Researcher: The target is the ribonuclease P protein component from a Chloroflexota bacterium: MKRRYRLRKRRDFERLYREGQAYVHPLVVLRVAPNDVGHPRIGITVSRAVGKAVHRNKVKRRLREIMRLRLNQLAPGYDYWLIARPPSAAVSYWALDDAVTSLLQRAGLLYPTFTHEDGHEQHEARA

The starting design is a 76-residue minibinder: QDEELYALFKFLVAAGFSEEEAAAMVKRLLKKGGKVSDAAIEKYKKSLDEDVDMDDDDNADDLIILMALAVLREQQ

The two are predicted to dock like this:
């Protein structure tokens, strides 16, 4: 994922912690807040509670890929912080993707593709 | 000290962790000695514009705890 779409500053994580809206799923927590940069920024945290390093790295890579593939479907102007929960290491990629999709839908931040090429497949009928 | 650990627990629950998860994080802090110095918090506060290394899994929990404690100590 390109550096501009990465949530990197401690200030931004603290703001999400203080002021962000949380949406909770058994596999992952999503915290979101508006930003002033006008495009999505994504942060991913996988705590030690998830398991050993190999399992945490797998979950981290999966969450990055899930968000990367949806980058042009995310509401612009928001920061997104995903916090993996312990059960996430024991599930399939698709279960994790379903969890993230559910959280983004509950937040109202998952939209049809924002690119000029929307495609004809109907994968994002609701936002 | 015990008051701060309980406040940390409450902040973790407010961040979206379950009570079980929050308790486990506090317990891990205790296993590591249970203390985050005022100097560590001050360094964190002075570094708000610096990048955070979220790719280091061991640092992620410590960062969340630092954020929670910084918020807690600043709400006075």
């Amino acid at each position: 994922m390109k550096r501009r779409y990465r949530l990197r500053k401690r200030r931004d994580f603290e703001r999400l912690y203080r002021e962000g809206q949380a949406y909770v799923h058994p596999l992952v927590v999503l915290r979101v807040a508006p930003n002033d940069v006008g495009h999505p920024r994504i942060g991913i945290t996988v705590s030690r509670a998830v398991g050993k390093a190999v399992h945490r790295n797998k979950v981290k890579r999966r969450l990055r890929e899930i968000m990367r593939l949806r980058l042009n479907q995310l509401a612009p102007g928001y920061d997104y912080w995903l916090i993996a929960r312990p059960p996430s290491a024991a599930v399939s990629y698709w279960a994790l993707d379903d969890a993230v999709t559910s959280l983004l839908q509950r937040a109202g931040l998952l939209y049809p593709t924002f690119t000029h090429e929307d495609g004809h497949e109907q994968h994002e009928a609701r936002a | 000290q015990d008051e701060e650990l309980y406040a940390l627990f409450k902040f973790l629950v407010a961040a979206g962790f379950s009570e079980e998860e929050a308790a486990a994080m506090v317990k891990r802090l205790l296993k590591k000695g249970g203390k985050v110095s005022d100097a560590a918090i001050e360094k964190y506060k002075k570094s708000l514009d610096e990048d955070v290394d979220m790719d280091d899994d061991d640092n992620a929990d410590d960062l969340i705890i630092l954020m929670a404690l910084a918020v807690l100590r600043e709400q006075q």

How does it sit?

Modeller: Every structure and outcome here is predicted, not measured. The binder's acidic loop follows a basic stretch of the target, with L48 and V52 making backbone hydrogen bonds to target R8, R10 and R11. Binder D55 and D58 form salt bridges with target R64 and R56, respectively. Helices 1 and 4 cover the target's aromatic F13, Y17 and W81. This design is the incumbent, and edits carry forward only when they improve on the incumbent.

Researcher: What does D58E/D61Y do in helix 4?

Modeller: Predicted binding is essentially unchanged. The longer E58 pairs with target R48 instead of R56, while Y61 preserves the packing against target S47 and R48, which suggests an even trade.

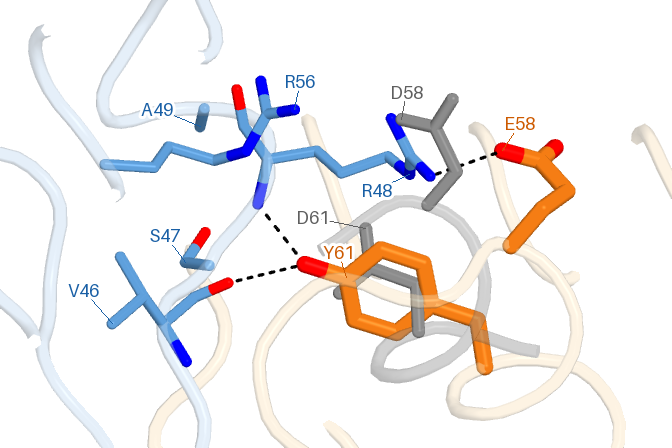
D58E/D61Y near target S47, R48 and R56, with old side chains gray, new ones orange and target residues blue. In every panel, a dashed line is a polar contact in that particular model; the text counts only contacts that most of the models share.

Researcher: And K32R/D56Q, in helix 2 and the acidic loop?

Modeller: Predicted affinity holds level. Neither original residue engages the target much. R32 now lies near the like charge of target R48, and Q56 gives up a glancing contact with target K60.

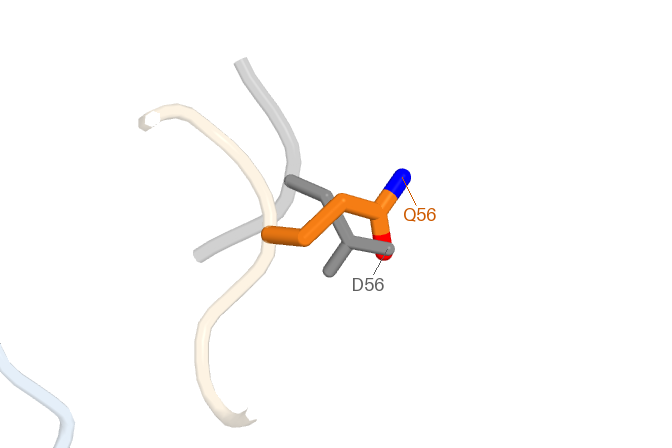
D56Q, with no target residue close enough to draw.

Researcher: What about D51E in that loop?

Modeller: It performs about the same in silico. Glutamate keeps the salt bridges to target R3 and R8 but loses the one to K9. Retaining the negative charge may be enough here.

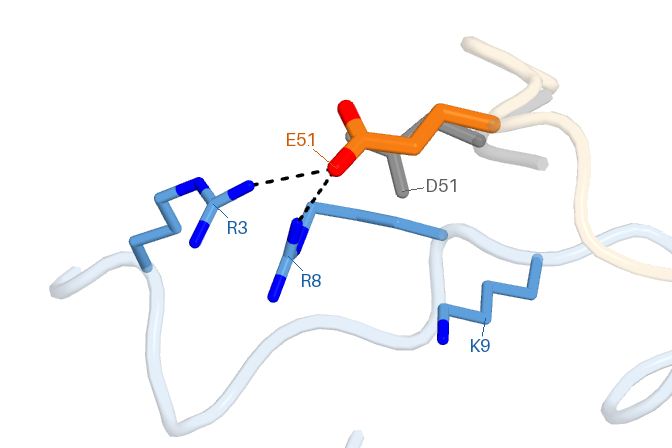
D51E beside target R3, R8 and K9.

Researcher: How does D55E/L63F fare?

Modeller: Predicted affinity rises sharply, and this becomes the incumbent. Loop residue E55 keeps the bridge to target R64, adds one to R6 and packs against I44. In helix 4, L63 only grazed target R10, whereas F63 rests against R10 and F13. An aromatic ring suits both neighbours, though this pairing cannot apportion the credit.

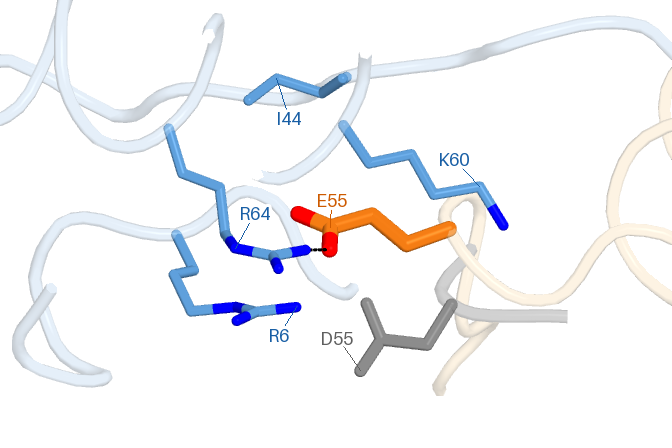
D55E among target R6, I44, K60 and R64.

Researcher: What happens with L48W/D61Q?

Modeller: The design underperforms badly in silico. In the loop, W48 gains a hydrogen bond to target E14 but loses leucine's packing on R10, while Q61 settles against target R48. The indole may fit poorly where leucine lies against both target R10 and R11.

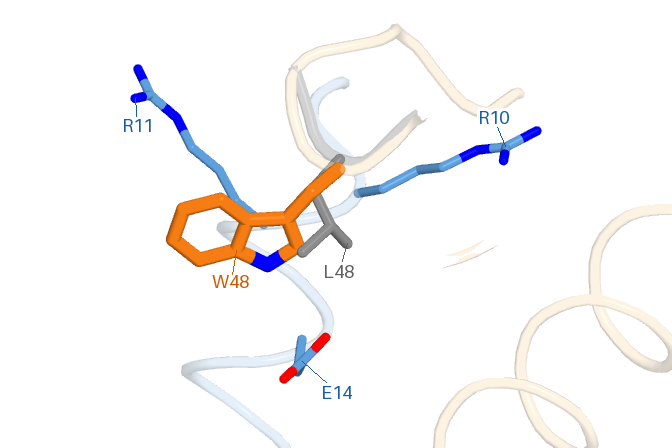
L48W beside target R10, R11 and E14.

Researcher: And A15F/E74W, in helices 1 and 4?

Modeller: Predicted binding is greatly reduced. F15 reaches target W81 and I83 but gives up alanine's packing on Y17 and backbone hydrogen bond to R31. W74 forfeits a salt bridge to target R18. Either edit could be responsible.

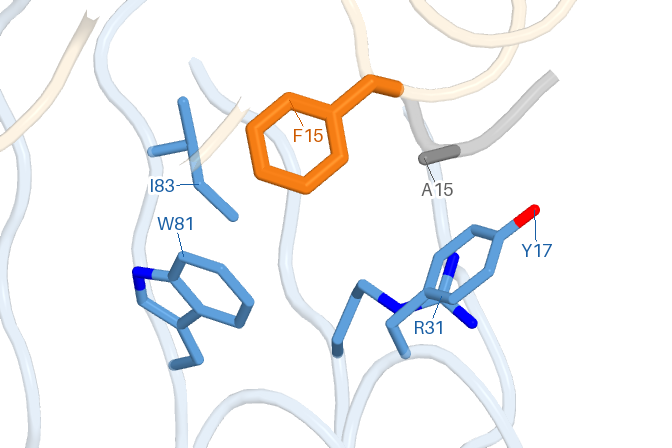
A15F among target Y17, R31, W81 and I83.

Researcher: What about L48Y/M54Q, both in the loop?

Modeller: Predicted affinity falls steeply. Like tryptophan, Y48 hydrogen-bonds to target E14 and stops packing on R10. Polar Q54 loses methionine's contacts with target F13 and W81, plausibly leaving those rings less covered.

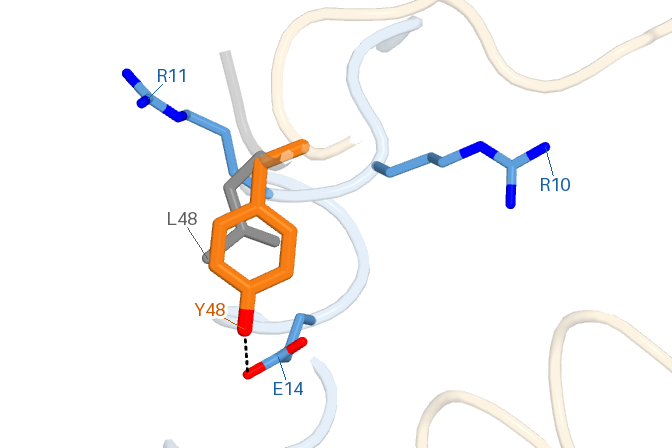
L48Y beside target R10, R11 and E14.

Researcher: How does A15W/E50D compare?

Modeller: It is a far poorer predicted binder. W15 touches target Y17, R31, W81 and I83, and loop residue D50 keeps the backbone bond to target R10. However, the hydrogen bond to target R31 disappears and binder F17 leaves target I83, so the large ring may crowd its neighbours.

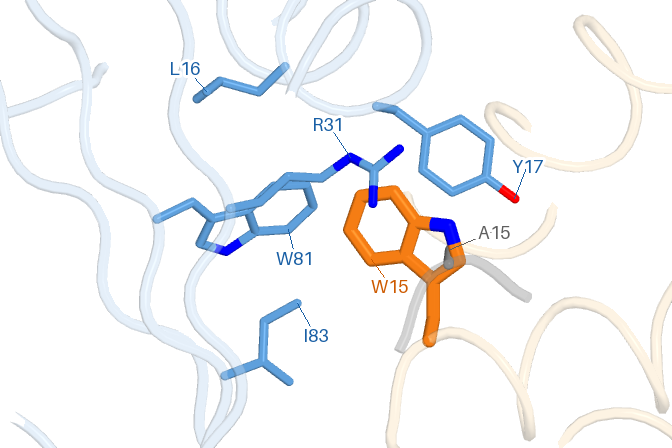
A15W among target Y17, R31, W81 and I83.

Researcher: What does D57P do, at the start of helix 4?

Modeller: Predicted affinity falls. Proline lies against target R48 and R56 but cannot replace aspartate's salt bridges to R56 and K60. In this design, the lost charge seems to outweigh the packing.

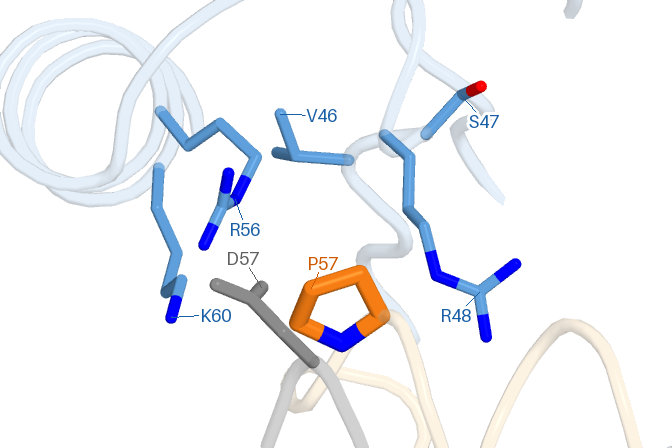
D57P near target R48, R56 and K60.

Researcher: And Y44I/D58A, in helices 3 and 4?

Modeller: It underperforms heavily in silico. The edits remove the tyrosine that hydrogen-bonds to target E14 and the acid that pairs with target R48. The binder cannot be placed reliably, so its new contacts are unknown.

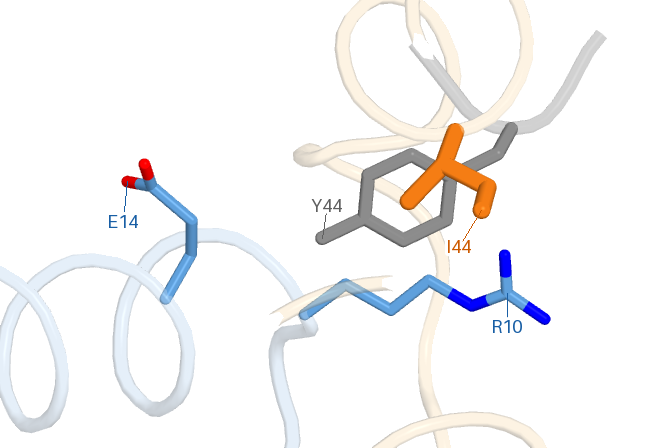
Y44I with target R10 and E14.

Researcher: What comes of E55D/D57P?

Modeller: Predicted binding is improved, making this the incumbent. The restored D55 bridges target K60 and R64 instead of R6 and R64, and P57 again meets target R48 and R56. Only position 55 differs from the earlier proline design, so aspartate is favored alongside P57, perhaps because it takes over the bridge to target K60.

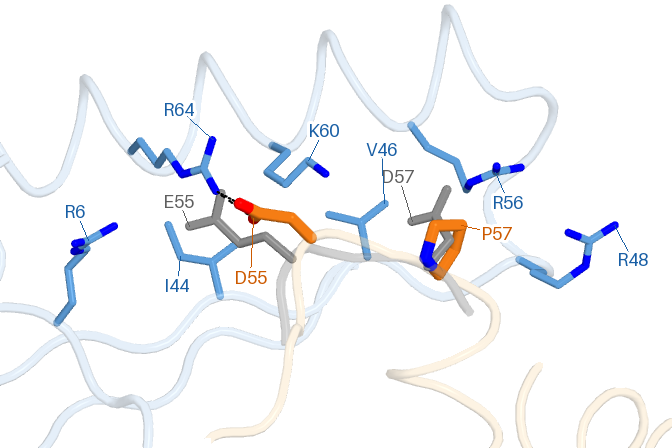
E55D/D57P near target R6, R48, R56, K60 and R64.

Researcher: How about N59E/V71A in helix 4?

Modeller: Predicted affinity drops a long way. V71 packs against target E14 and R18, whereas alanine scarcely reaches R18. Position 59 gains only a faint touch on target R10, probably too little to compensate.

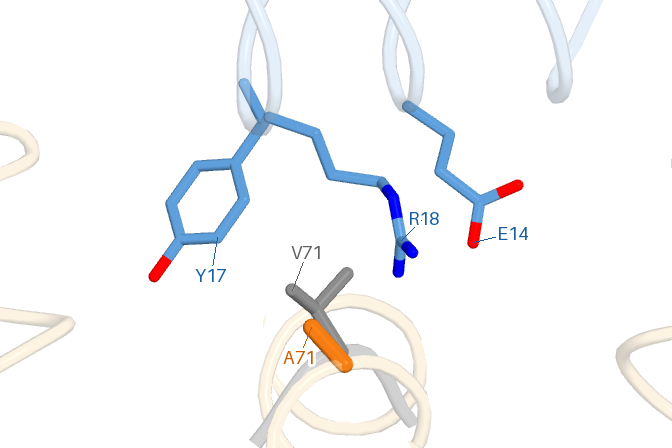
V71A beside target E14, Y17 and R18.

Researcher: And M54F/D61Y?

Modeller: This is a much poorer predicted binder. F54 keeps methionine's partners, target F13 and T45. Y61 packs on target R48 but loses the hydrogen bond to its backbone and the contact with target S47. Binder helix 2 also loses contacts with target A49 and P86. D61Y appeared earlier in a neutral pair, so the cause is uncertain.

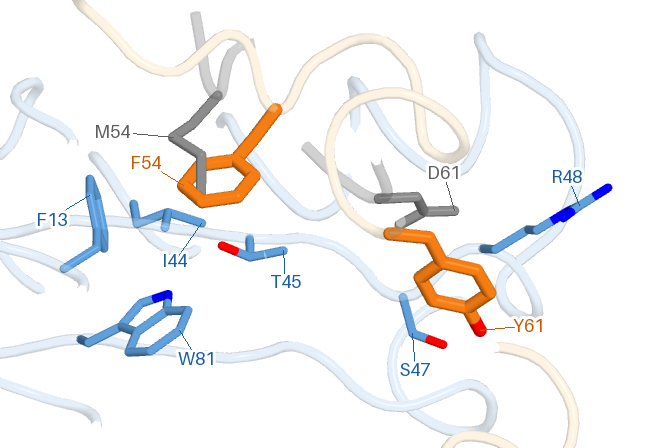
M54F/D61Y with target F13, T45, S47 and R48.

Researcher: What does D61F/M67A give?

Modeller: A large fall in predicted affinity. M67 in helix 4 spans target F13, E14, Y17 and W81, while alanine retains only Y17, probably leaving a gap. F61 loses aspartate's contacts with target S47 and R48 and finds no stable partner.

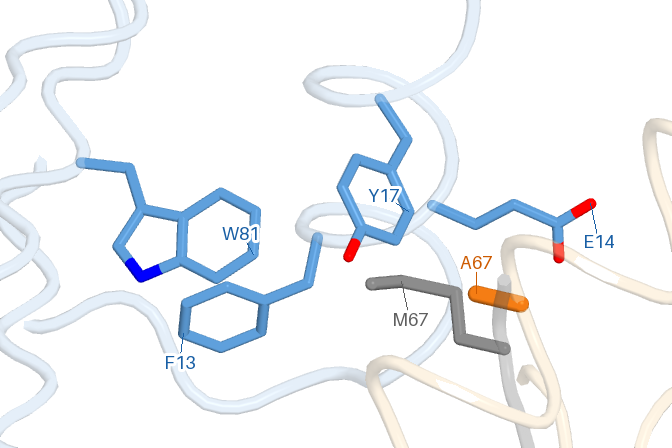
M67A among target F13, E14, Y17 and W81.

Researcher: What about L48F/D58E?

Modeller: Predicted binding is strongly reduced. E58 preserves the bridge to target R48, while F48 exchanges packing on target R10 for E14. Every aromatic tried at binder position 48 loses that packing, which suggests leucine fits best, although each comes with a second edit.

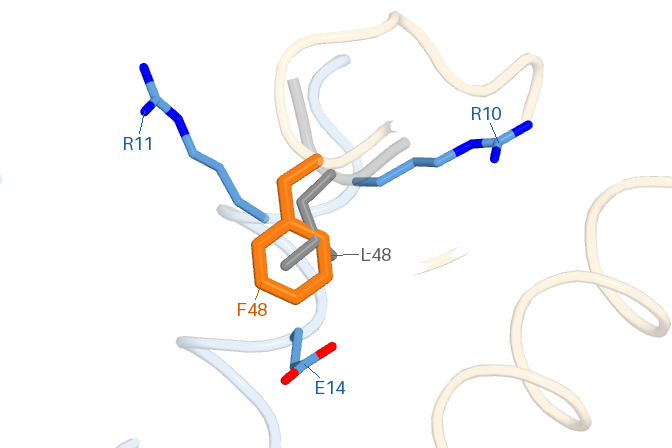
L48F beside target R10, R11 and E14.

Researcher: And D51Y/V52W in the loop?

Modeller: In silico, it underperforms by a wide margin. Tyrosine removes the charge that pairs with target R8 and K9, and tryptophan adds bulk where valine nestles against target R10 and F13. No trustworthy arrangement emerges, so these explanations are tentative.

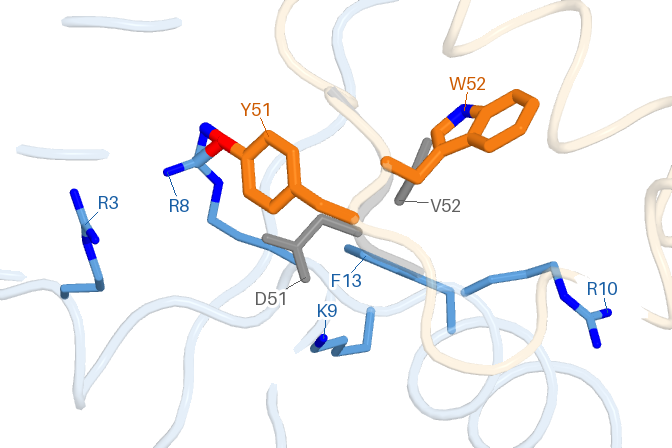
D51Y/V52W with target R8, K9, R10 and F13.

Researcher: How does D58Q/F63I do?

Modeller: Predicted affinity is far lower. Neutral Q58 loses the salt bridge to target R48, and I63 loses the ring's contacts with target R10 and F13. Both losses may matter.

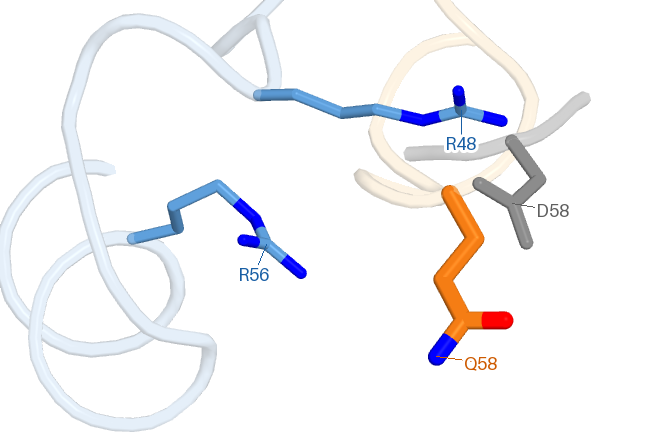
D58Q near target R48 and R56.

Researcher: What about F11A in helix 1?

Modeller: It outperforms the incumbent in silico and replaces it. F11 packs against target Y17 and makes a backbone hydrogen bond to it, whereas alanine only brushes it. Binder F17 gains contact with target W81. Removing the ring may let neighbours settle, but the contacts alone do not clearly explain the gain.

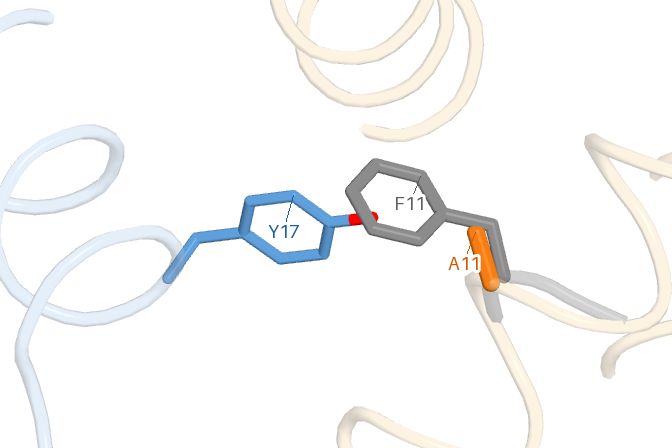
F11A beside target Y17.

Researcher: Which design is best overall?

Modeller: The one carrying F11A/D57P/L63F, with position 55 back to aspartate. It is a far better predicted binder than the start, with a confidently modelled interface: QDEELYALFKALVAAGFSEEEAAAMVKRLLKKGGKVSDAAIEKYKKSLDEDVDMDDPDNADDFIILMALAVLREQQ

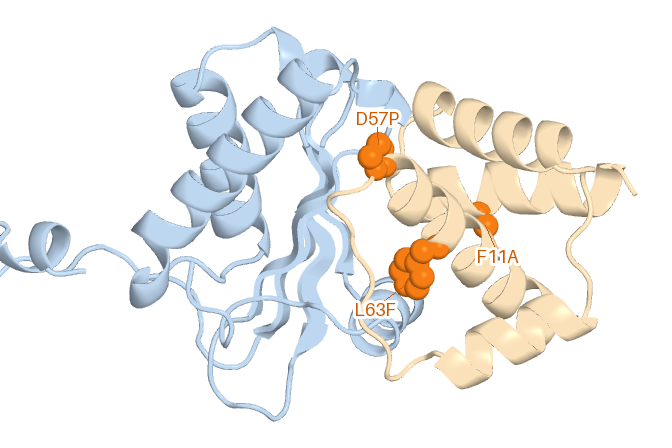
The final complex, with the target pale blue, the binder pale orange and the F11A/D57P/L63F side chains as orange spheres.

Researcher: So what does this target want from a binder?

Modeller: The predictions favor acids facing its basic residues: binder D49 at target R11, D51 at R8 and K9, D55 at K60 and R64, D58 at R48, and E74 at R18. Glutamate is tolerated at binder position 51, and proline at 57 is favored with aspartate at 55 but not with glutamate.

They also favor closely fitted packing. Binder L48, V52 and F63 gather around target R10, with V52, M54 and F63 covering target F13. Binder Y44 hydrogen-bonds to target E14, while binder A15, M67, A68 and V71 cover target Y17. Alanine is preferred to phenylalanine at binder position 11.

The predictions disfavor aromatics at binder positions 15, 48 and 52, replacing M54, trimming M67 or V71, and removing the charge at 51, 58 or 74. Those warnings come from paired edits, so each is an inference about the individual position.